The starting design was an 86-residue minibinder modeled against a Cro/C1-type HTH DNA-binding domain-containing protein from Desulfotignum phosphitoxidans. Nothing here was measured: all structures and effects are computed predictions.

Target sequence: MKGKNLYQALSEEFENDIEYKIEYKILEITEQICSVMKERQITRAELSRKLGTSKTAVTKMLDGSTNFTLRRLIKIADALEKEFDIHLTRDPGEGLI

Starting binder: SELEYFKKRFKEKFDERKKNLISKPSKKEIEYEEEITKVLKSDPKDLDELVEAILKIYEKYKDLISRYMRLIMLSVIFEVLKEIFN

Modelled complex:
């Protein structure tokens, strides 16, 4: 099963590259924010008003390259009427089956 | 088949995540997407050949495209492979 070996190799690569882990988590968080905005039909203009910032600043925040501070994440969650939670989960590698 | 499942799911997820892009794609990003489309329409021997072809396109463009476009590729490949093998 060559495809399973590729899956395992990619999974190990992700677990061993701290910079990739950081970038991937930023992507995941950004996508969660965008998903909530889409679900609730909140535009970037509306989010900017809720945050007291410019639409340009929101656009840069959501371009997938922003390393969020905890302060910023909580303010975004509050503006979207969501709670922000963080959990330290499994030991590295336990997610592989 | 795993190959047909990968093609379908990869295209669905890749297209879905692209619509989260904030800015217009650059000229290089358009080329990148066109190369991926060509590979998805090709006739690879198996799943490994398809994924390797996609990764070659990624390696060719990774320093020429936005960070978001780059990360979407890797994450979608991993997610679809996880669906197949988990």
């Amino acid at each position: 099963m060559k495809g399973k070996n590729l899956y395992q190799a990619l999974s190990e690569e992700f677990e061993n590259d701290i910079e990739y882990k950081i970038e991937y988590k930023i992507l995941e968080i950004t996508e969660q924010i965008c998903s909530v905005m889409k679900e609730r039909q909140i535009t970037r203009a509306e989010l900017s008003r809720k945050l007291g910032t410019s639409k340009t600043a929101v656009t840069k925040m959501l371009d997938g390259s922003t390393n969020f501070t905890l302060r910023r994440l909580i303010k975004i969650a509050d503006a979207l009427e969501k709670e922000f939670d963080i959990h330290l989960t499994r030991d590295p590698g336990e997610g592989l089956i | 088949s795993e190959l047909e499942y990968f093609k379908k799911r990869f295209k669905e997820k890749f297209d879905e995540r692209k619509k989260n892009l904030i800015s217009k794609p650059s000229k290089k990003e358009i080329e990148y997407e066109e190369e991926i489309t060509k590979v998805l329409k090709s006739d690879p021997k198996d799943l490994d050949e398809l994924v390797e072809a996609i990764l070659k396109i990624y390696e060719k463009y990774k320093d020429l495209i936005s960070r978001y476009m780059r990360l979407i590729m890797l994450s979608v490949i991993f997610e679809v492979l996880k669906e197949i093998f988990n």

Binder helix 4 made most of the contacts. At one end, Y68 and L71 lay against target L27, and R70 formed a salt bridge with target E23. Farther along, binder F78 sat among target Y7, L10, S11 and F14, with L81, K82 and F85 around target Y7. From helix 1, binder R17 paired with target E31. Each step was made on the best design so far, called the template.

## Step 1

The Y68V, L74R and S75T swaps enhanced predicted affinity and became the template. Binder V68 traded the tyrosine's contacts with target L27 and G64 for a backbone hydrogen bond to D63. R74 stayed against target Y20 and added salt bridges to E13 and E23, a sensible match for an acidic patch. T75 kept target Y24 and also reached L27. Any of these could have contributed.

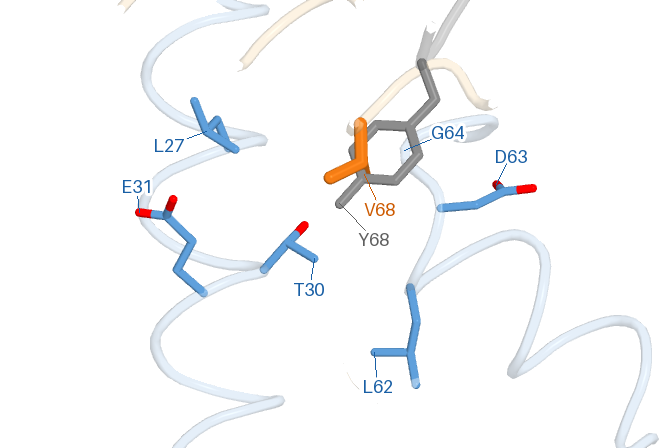
Y68V near target L27, T30, D63 and G64, with the old side chain gray, the new one orange and target residues blue. In every panel, a dashed line is a polar contact in that particular model; only those that persist from model to model count as bonds in the text.

## Step 2

Modeling suggested that I72Q, E79D and L81W greatly loosened binding, and the template stayed. The binder could not be placed reliably. In its helix 4, I72 had touched target L27, E79 had hydrogen-bonded to Y24, and L81 had rested against L6 and Y7. Added polarity, shorter reach or excess bulk, respectively, might have been responsible.

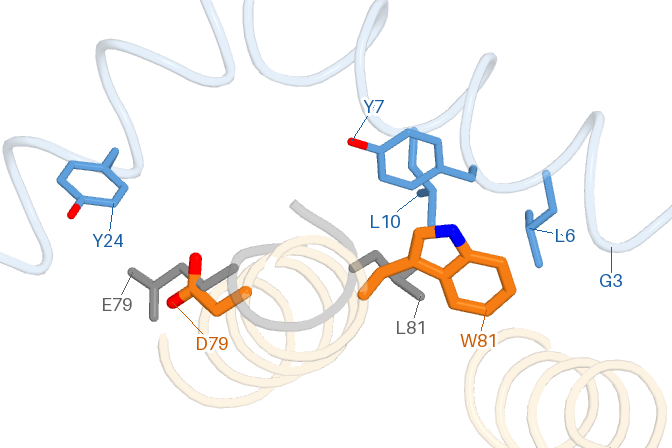
L81W and E79D, with target L6, Y7, L10 and Y24.

## Step 3

What A53S and S66A produced was essentially unaltered predicted binding, so neither was kept. Binder position 53, in helix 3, had no lasting target contact either way, and loop position 66 only grazed target D63 before and after.

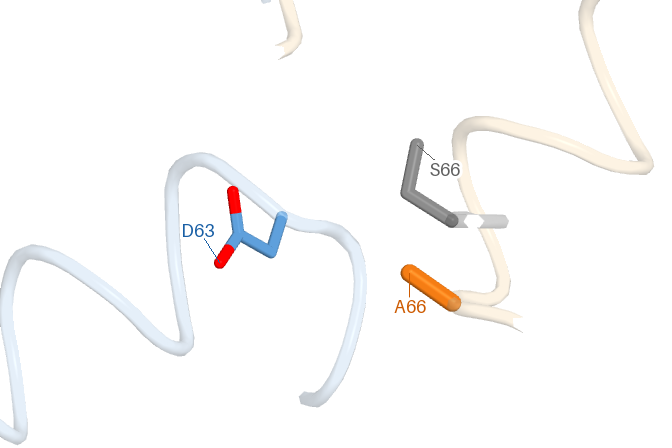
S66A beside target D63.

## Step 4

The R17E and I77V swaps reduced predicted affinity and were dropped. No dependable pose emerged. Binder I77 had only brushed target L6 and L10, whereas R17 had formed a salt bridge with target E31. Putting one acid opposite another was the likelier problem, though it was not tested alone.

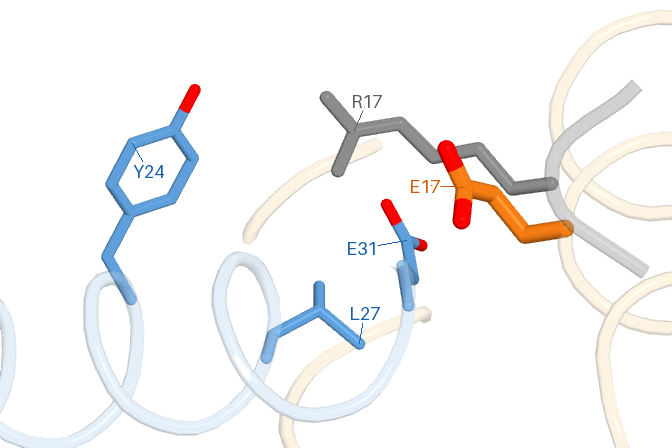
R17E near target Y24, L27 and E31.

## Step 5

The modeled complex suggested that S66A and L71A tightened binding, and both entered the template. Binder A71 kept the leucine's contacts with target E23 and L27, while A66 settled against D63 and V68 reached T30. Since S66A had been part of a neutral pair in step 3, I suspect the smaller residue at 71 let helix 4 seat better.

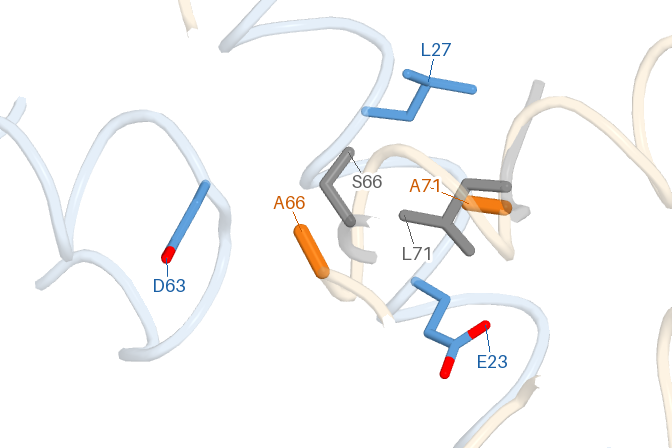
L71A and S66A, with target E23, L27 and D63.

## Step 6

What R17I and V68A produced was far weaker predicted binding, and both were discarded. The model found no trustworthy placement. Isoleucine could not replace binder R17's salt bridge to target E31, and alanine offered less surface where V68 had met target L27, T30 and D63. Either loss could have mattered.

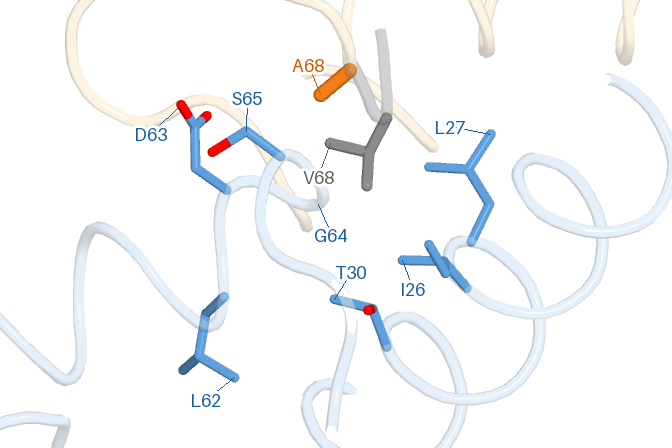
V68A among target I26, L27, T30 and D63.

## Step 7

The V68K and F78Q swaps lowered predicted affinity, leaving the template as it was. Binder K68 hydrogen-bonded to target T30 and the L62 backbone, but lost valine's backbone bond to D63. Q78 touched only target F14, giving up Y7, L10 and S11. A polar amide probably suited that largely hydrophobic patch poorly.

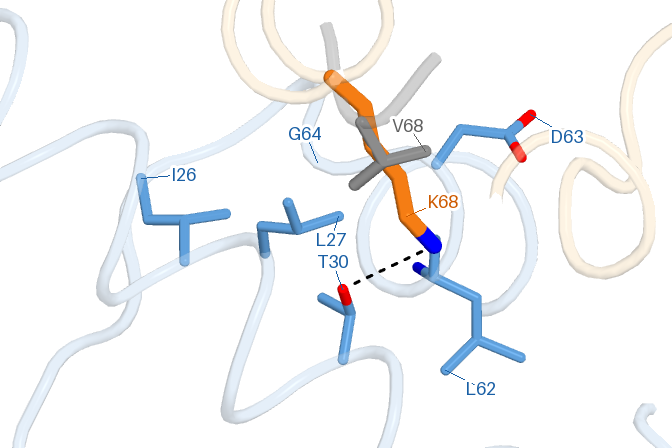
V68K near target L27, T30, L62 and D63.

## Step 8

In the model, F78Y and N86V did not appreciably change binding, and neither was carried forward. Binder Y78 kept the phenylalanine's contacts and added target F14, so a similar ring seemed acceptable there. The terminal V86 moved against target Y7, but binder F85 lost that same contact.

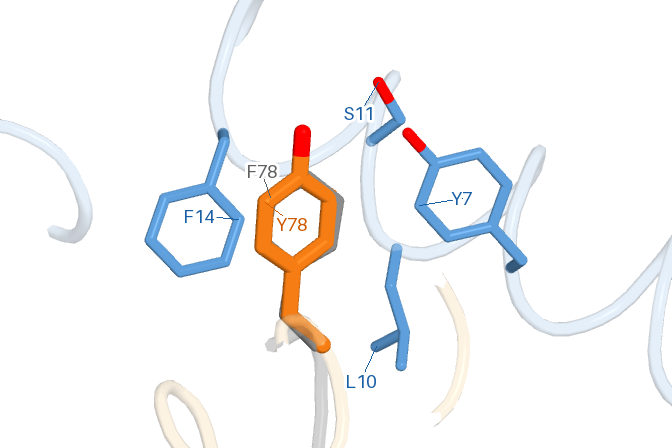
F78Y among target Y7, L10, S11 and F14.

## Step 9

What R17N and V51I produced was much weaker predicted binding, so the template stood. The pose became too uncertain to read. Binder V51, in helix 3, had touched target L6, and isoleucine may have crowded it. However, this was also another removal of the charge facing target E31, which pointed toward binder R17.

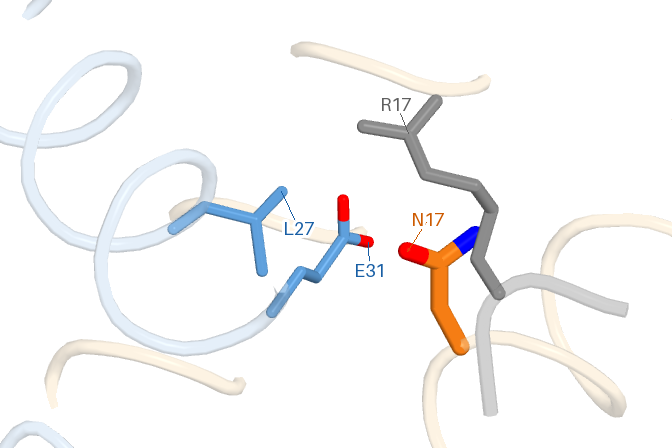
R17N near target L27 and E31.

## Step 10

The S23N, A71K and F78V swaps reduced predicted affinity and were set aside. Binder N23, in a loop, gained hydrogen bonds to target R44, D63 and the T59 backbone, and K71 added one to the G64 backbone. V78 held only target L10, losing Y7 and S11. The new polar contacts may not have repaid a poorly filled patch at 78 or extra bulk at 71.

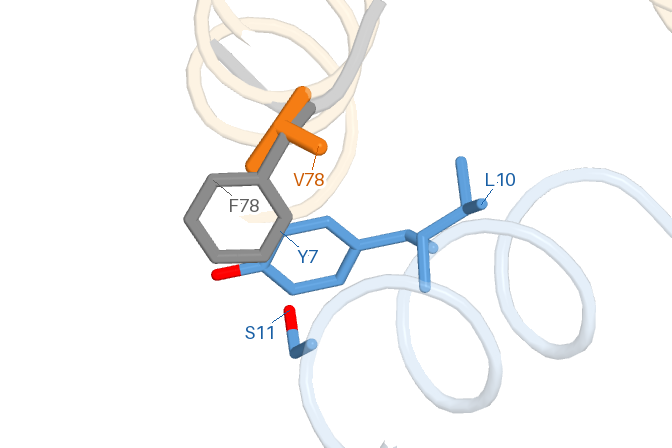
F78V with target Y7, L10 and S11.

## Step 11

Modeling suggested that R67Q and V68E loosened binding severely, and both were dropped. No credible pose remained. Binder R67 had formed a salt bridge with target E23, and both old residues had made backbone bonds to target D63. Glutamate at 68 would have put a negative charge near that aspartate and hydrophobic L27, a plausible mismatch.

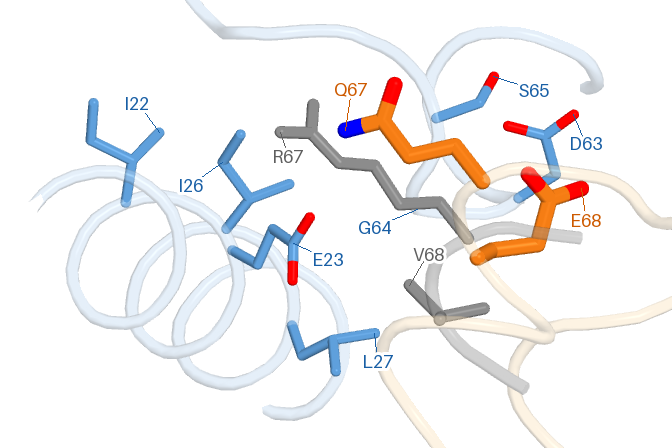
V68E and R67Q, with target E23, I26, L27 and D63.

## Step 12

What D48S, A71M and F85I produced was weaker predicted binding, and none was kept. Binder S48, in helix 3, lost the aspartate's contacts with target K2 and G3, and I85 lost G3 while keeping K4 and Y7. M71 reached farther, to target Y20 and Y24, but touching more residues need not mean fitting better.

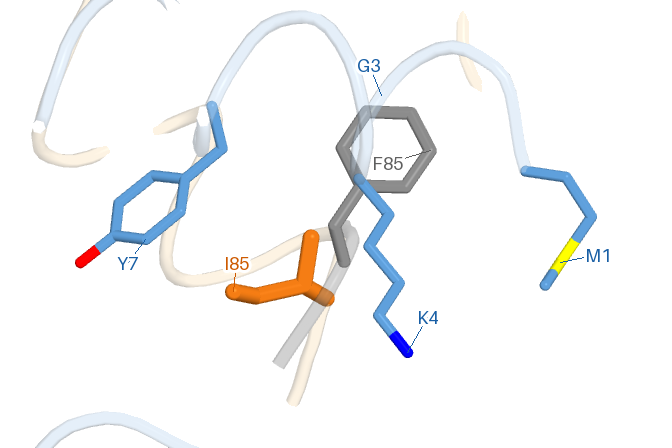
F85I beside target G3, K4 and Y7.

## Step 13

The F78L and F85Y swaps enhanced predicted affinity and made a new template. Binder L78 kept target Y7, L10 and S11 and added F14, Y20 and I97, perhaps because a flexible aliphatic chain fitted more closely than a flat ring. Y85 shifted from target G3 and K4 to N5 and L6, still touching Y7. The gain belonged to the pair, and came despite binder R67 losing its salt bridge to target E23.

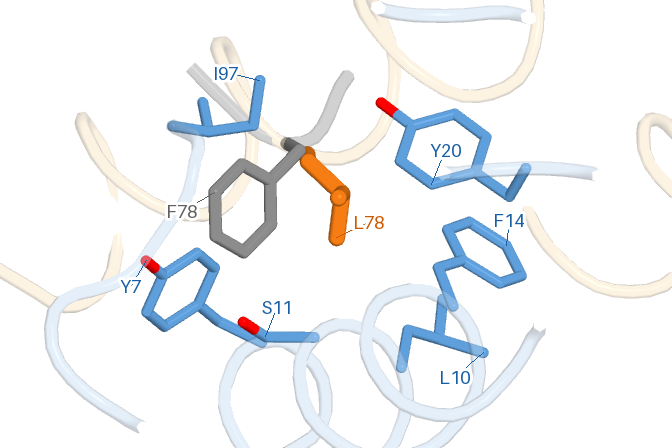
F78L among target Y7, L10, S11, F14, Y20 and I97.

## Step 14

The modeled complex suggested that L78V and E79D loosened binding, so the template was retained. Binder V78 kept only target Y7 and F14, and D79 lost the glutamate's faint contact with target I97. As in step 10, valine looked too short to span the patch.

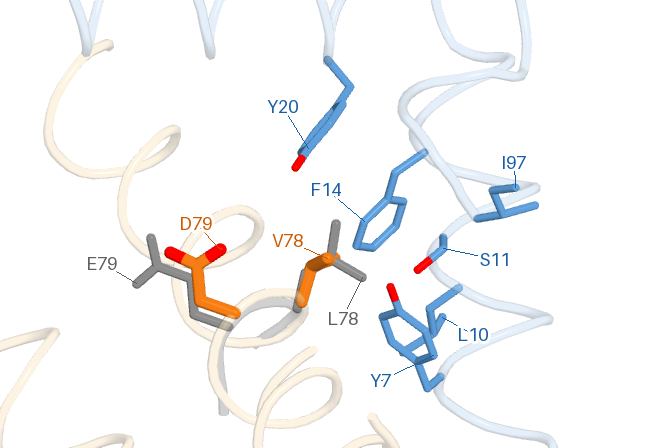
L78V and E79D, with target Y7, L10, F14, Y20 and I97.

## Step 15

What A66V, R67W and V68I produced was about the same predicted binding, and they were not adopted. Binder V66 still touched target D63. W67 lost the arginine's hydrogen bonds but lay against target I22, E23, I26 and G64. I68 added target I26 and L27 while losing its backbone bond to D63. Hydrophobic contact may have offset the lost polar bonds.

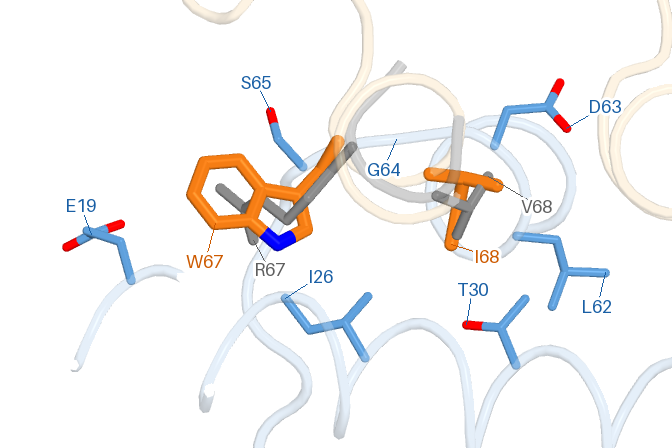
R67W and V68I near target I26, T30, D63 and G64.

## Step 16

The S23L, E34K and R67A swaps raised predicted affinity, and all joined the template. Binder L23 came against target D63, and nearby K19 and L21 gained backbone hydrogen bonds with target K38. K34, in helix 2, stayed off the interface. A67 gave up target E23, I26 and N67 but kept G64 and the backbone bond to D63, suggesting that the arginine side chain was dispensable.

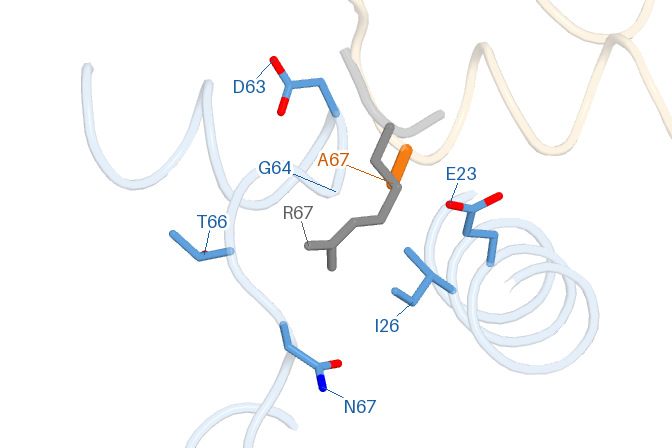
R67A near target E23, I26, D63 and G64.

## Step 17

In the model, R70N and A71L loosened binding sharply, and both were rejected. Binder N70 lost the salt bridge to target E23 and had no lasting contact left. L71 added target Y20 and Y24, yet binder L21 and V68 both came away from target T30. The missing charge, or leucine propping the helices apart, could explain it.

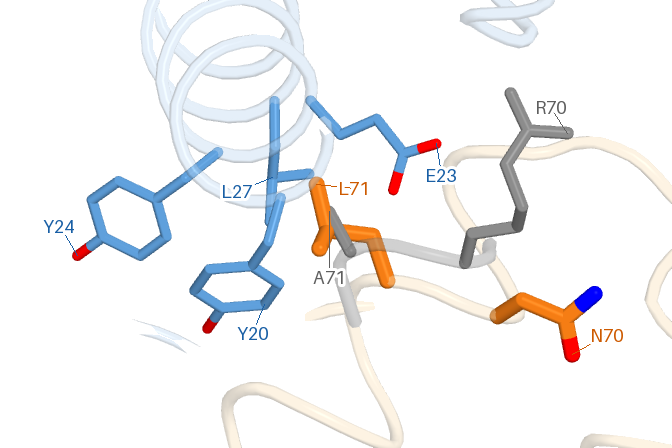
A71L and R70N, with target Y20, E23, Y24 and L27.

## Step 18

What T37S, D46S and L64E produced was essentially unchanged predicted binding, and the template remained. These binder positions, in helix 2 and the loops, made no sustained target contact before or after. Helix 4 picked up contacts with target I97, to no evident benefit.

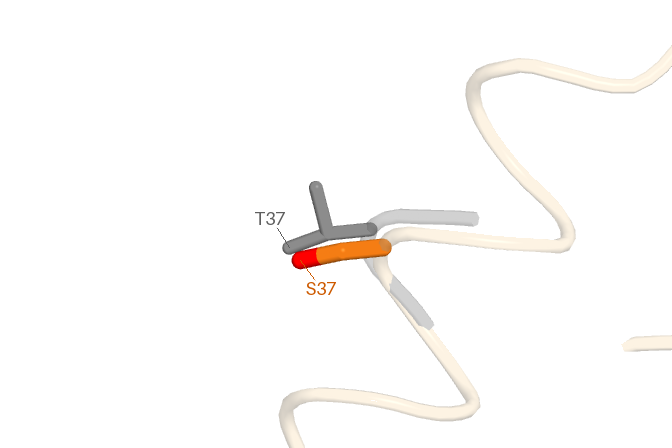
T37S, with no target residue close enough to draw.

## Step 19

The A71N and Y85F swaps greatly reduced predicted affinity and were discarded. Binder N71 kept target E23 but lost L27, an awkward neighbor for a polar amide. F85 slid back from target N5 and L6 to G3 and K4. Phenylalanine had served in earlier templates, so I lean toward position 71 as the cause, without proof.

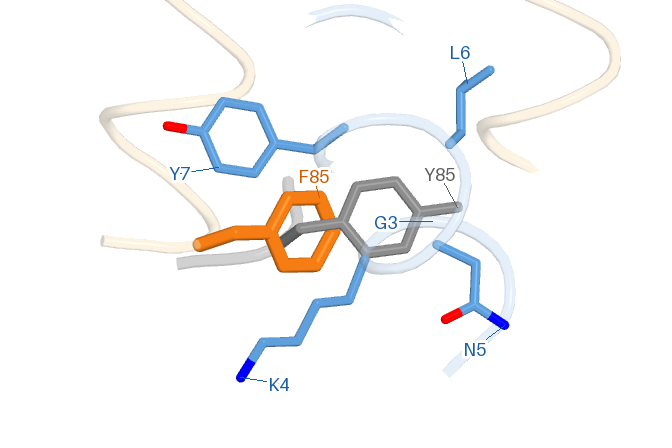
Y85F beside target G3, K4, N5, L6 and Y7.

## The best design and what the target wants

The step 16 design was the best overall, with a confidently modeled interface and far better predicted binding than the start. It carried S23L, E34K, S66A, R67A, Y68V, L71A, L74R, S75T, F78L and F85Y.

Final binder: SELEYFKKRFKEKFDERKKNLILKPSKKEIEYEKEITKVLKSDPKDLDELVEAILKIYEKYKDLIAAVMRAIMRTVILEVLKEIYN

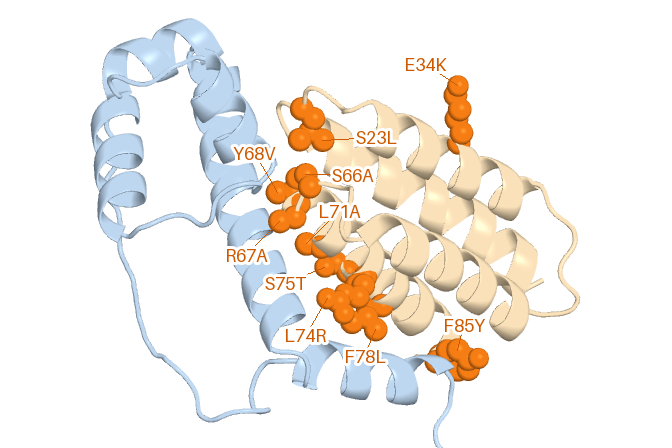
The final complex, with the target pale blue, the binder pale orange and side chains that differ from the start as orange spheres.

Every step combined swaps, so these preferences are inferences. The predictions favored a binder helix 4 with hydrophobic contacts flanked by positive charge. Binder 78 wanted leucine against target Y7, L10 and F14, though aromatic rings were workable. L81 and Y85 covered target L6 and Y7. Near target L27, the favored residues were alanine at 71, isoleucine at 72, and valine or isoleucine at 68.

The predictions also favored binder R70 and R74 facing target E23, and R17 facing target E31. Binder 67 needed no long side chain, since alanine kept its backbone bond to target D63. Binder L21, I22 and L23 supplied further hydrophobic contact along the target surface from L27 to K38 and around L62 and D63.

The choices to avoid, going by the predictions, were replacing binder R17 or R70, putting a charge or alanine at 68, enlarging 71, and using valine or glutamine at 78.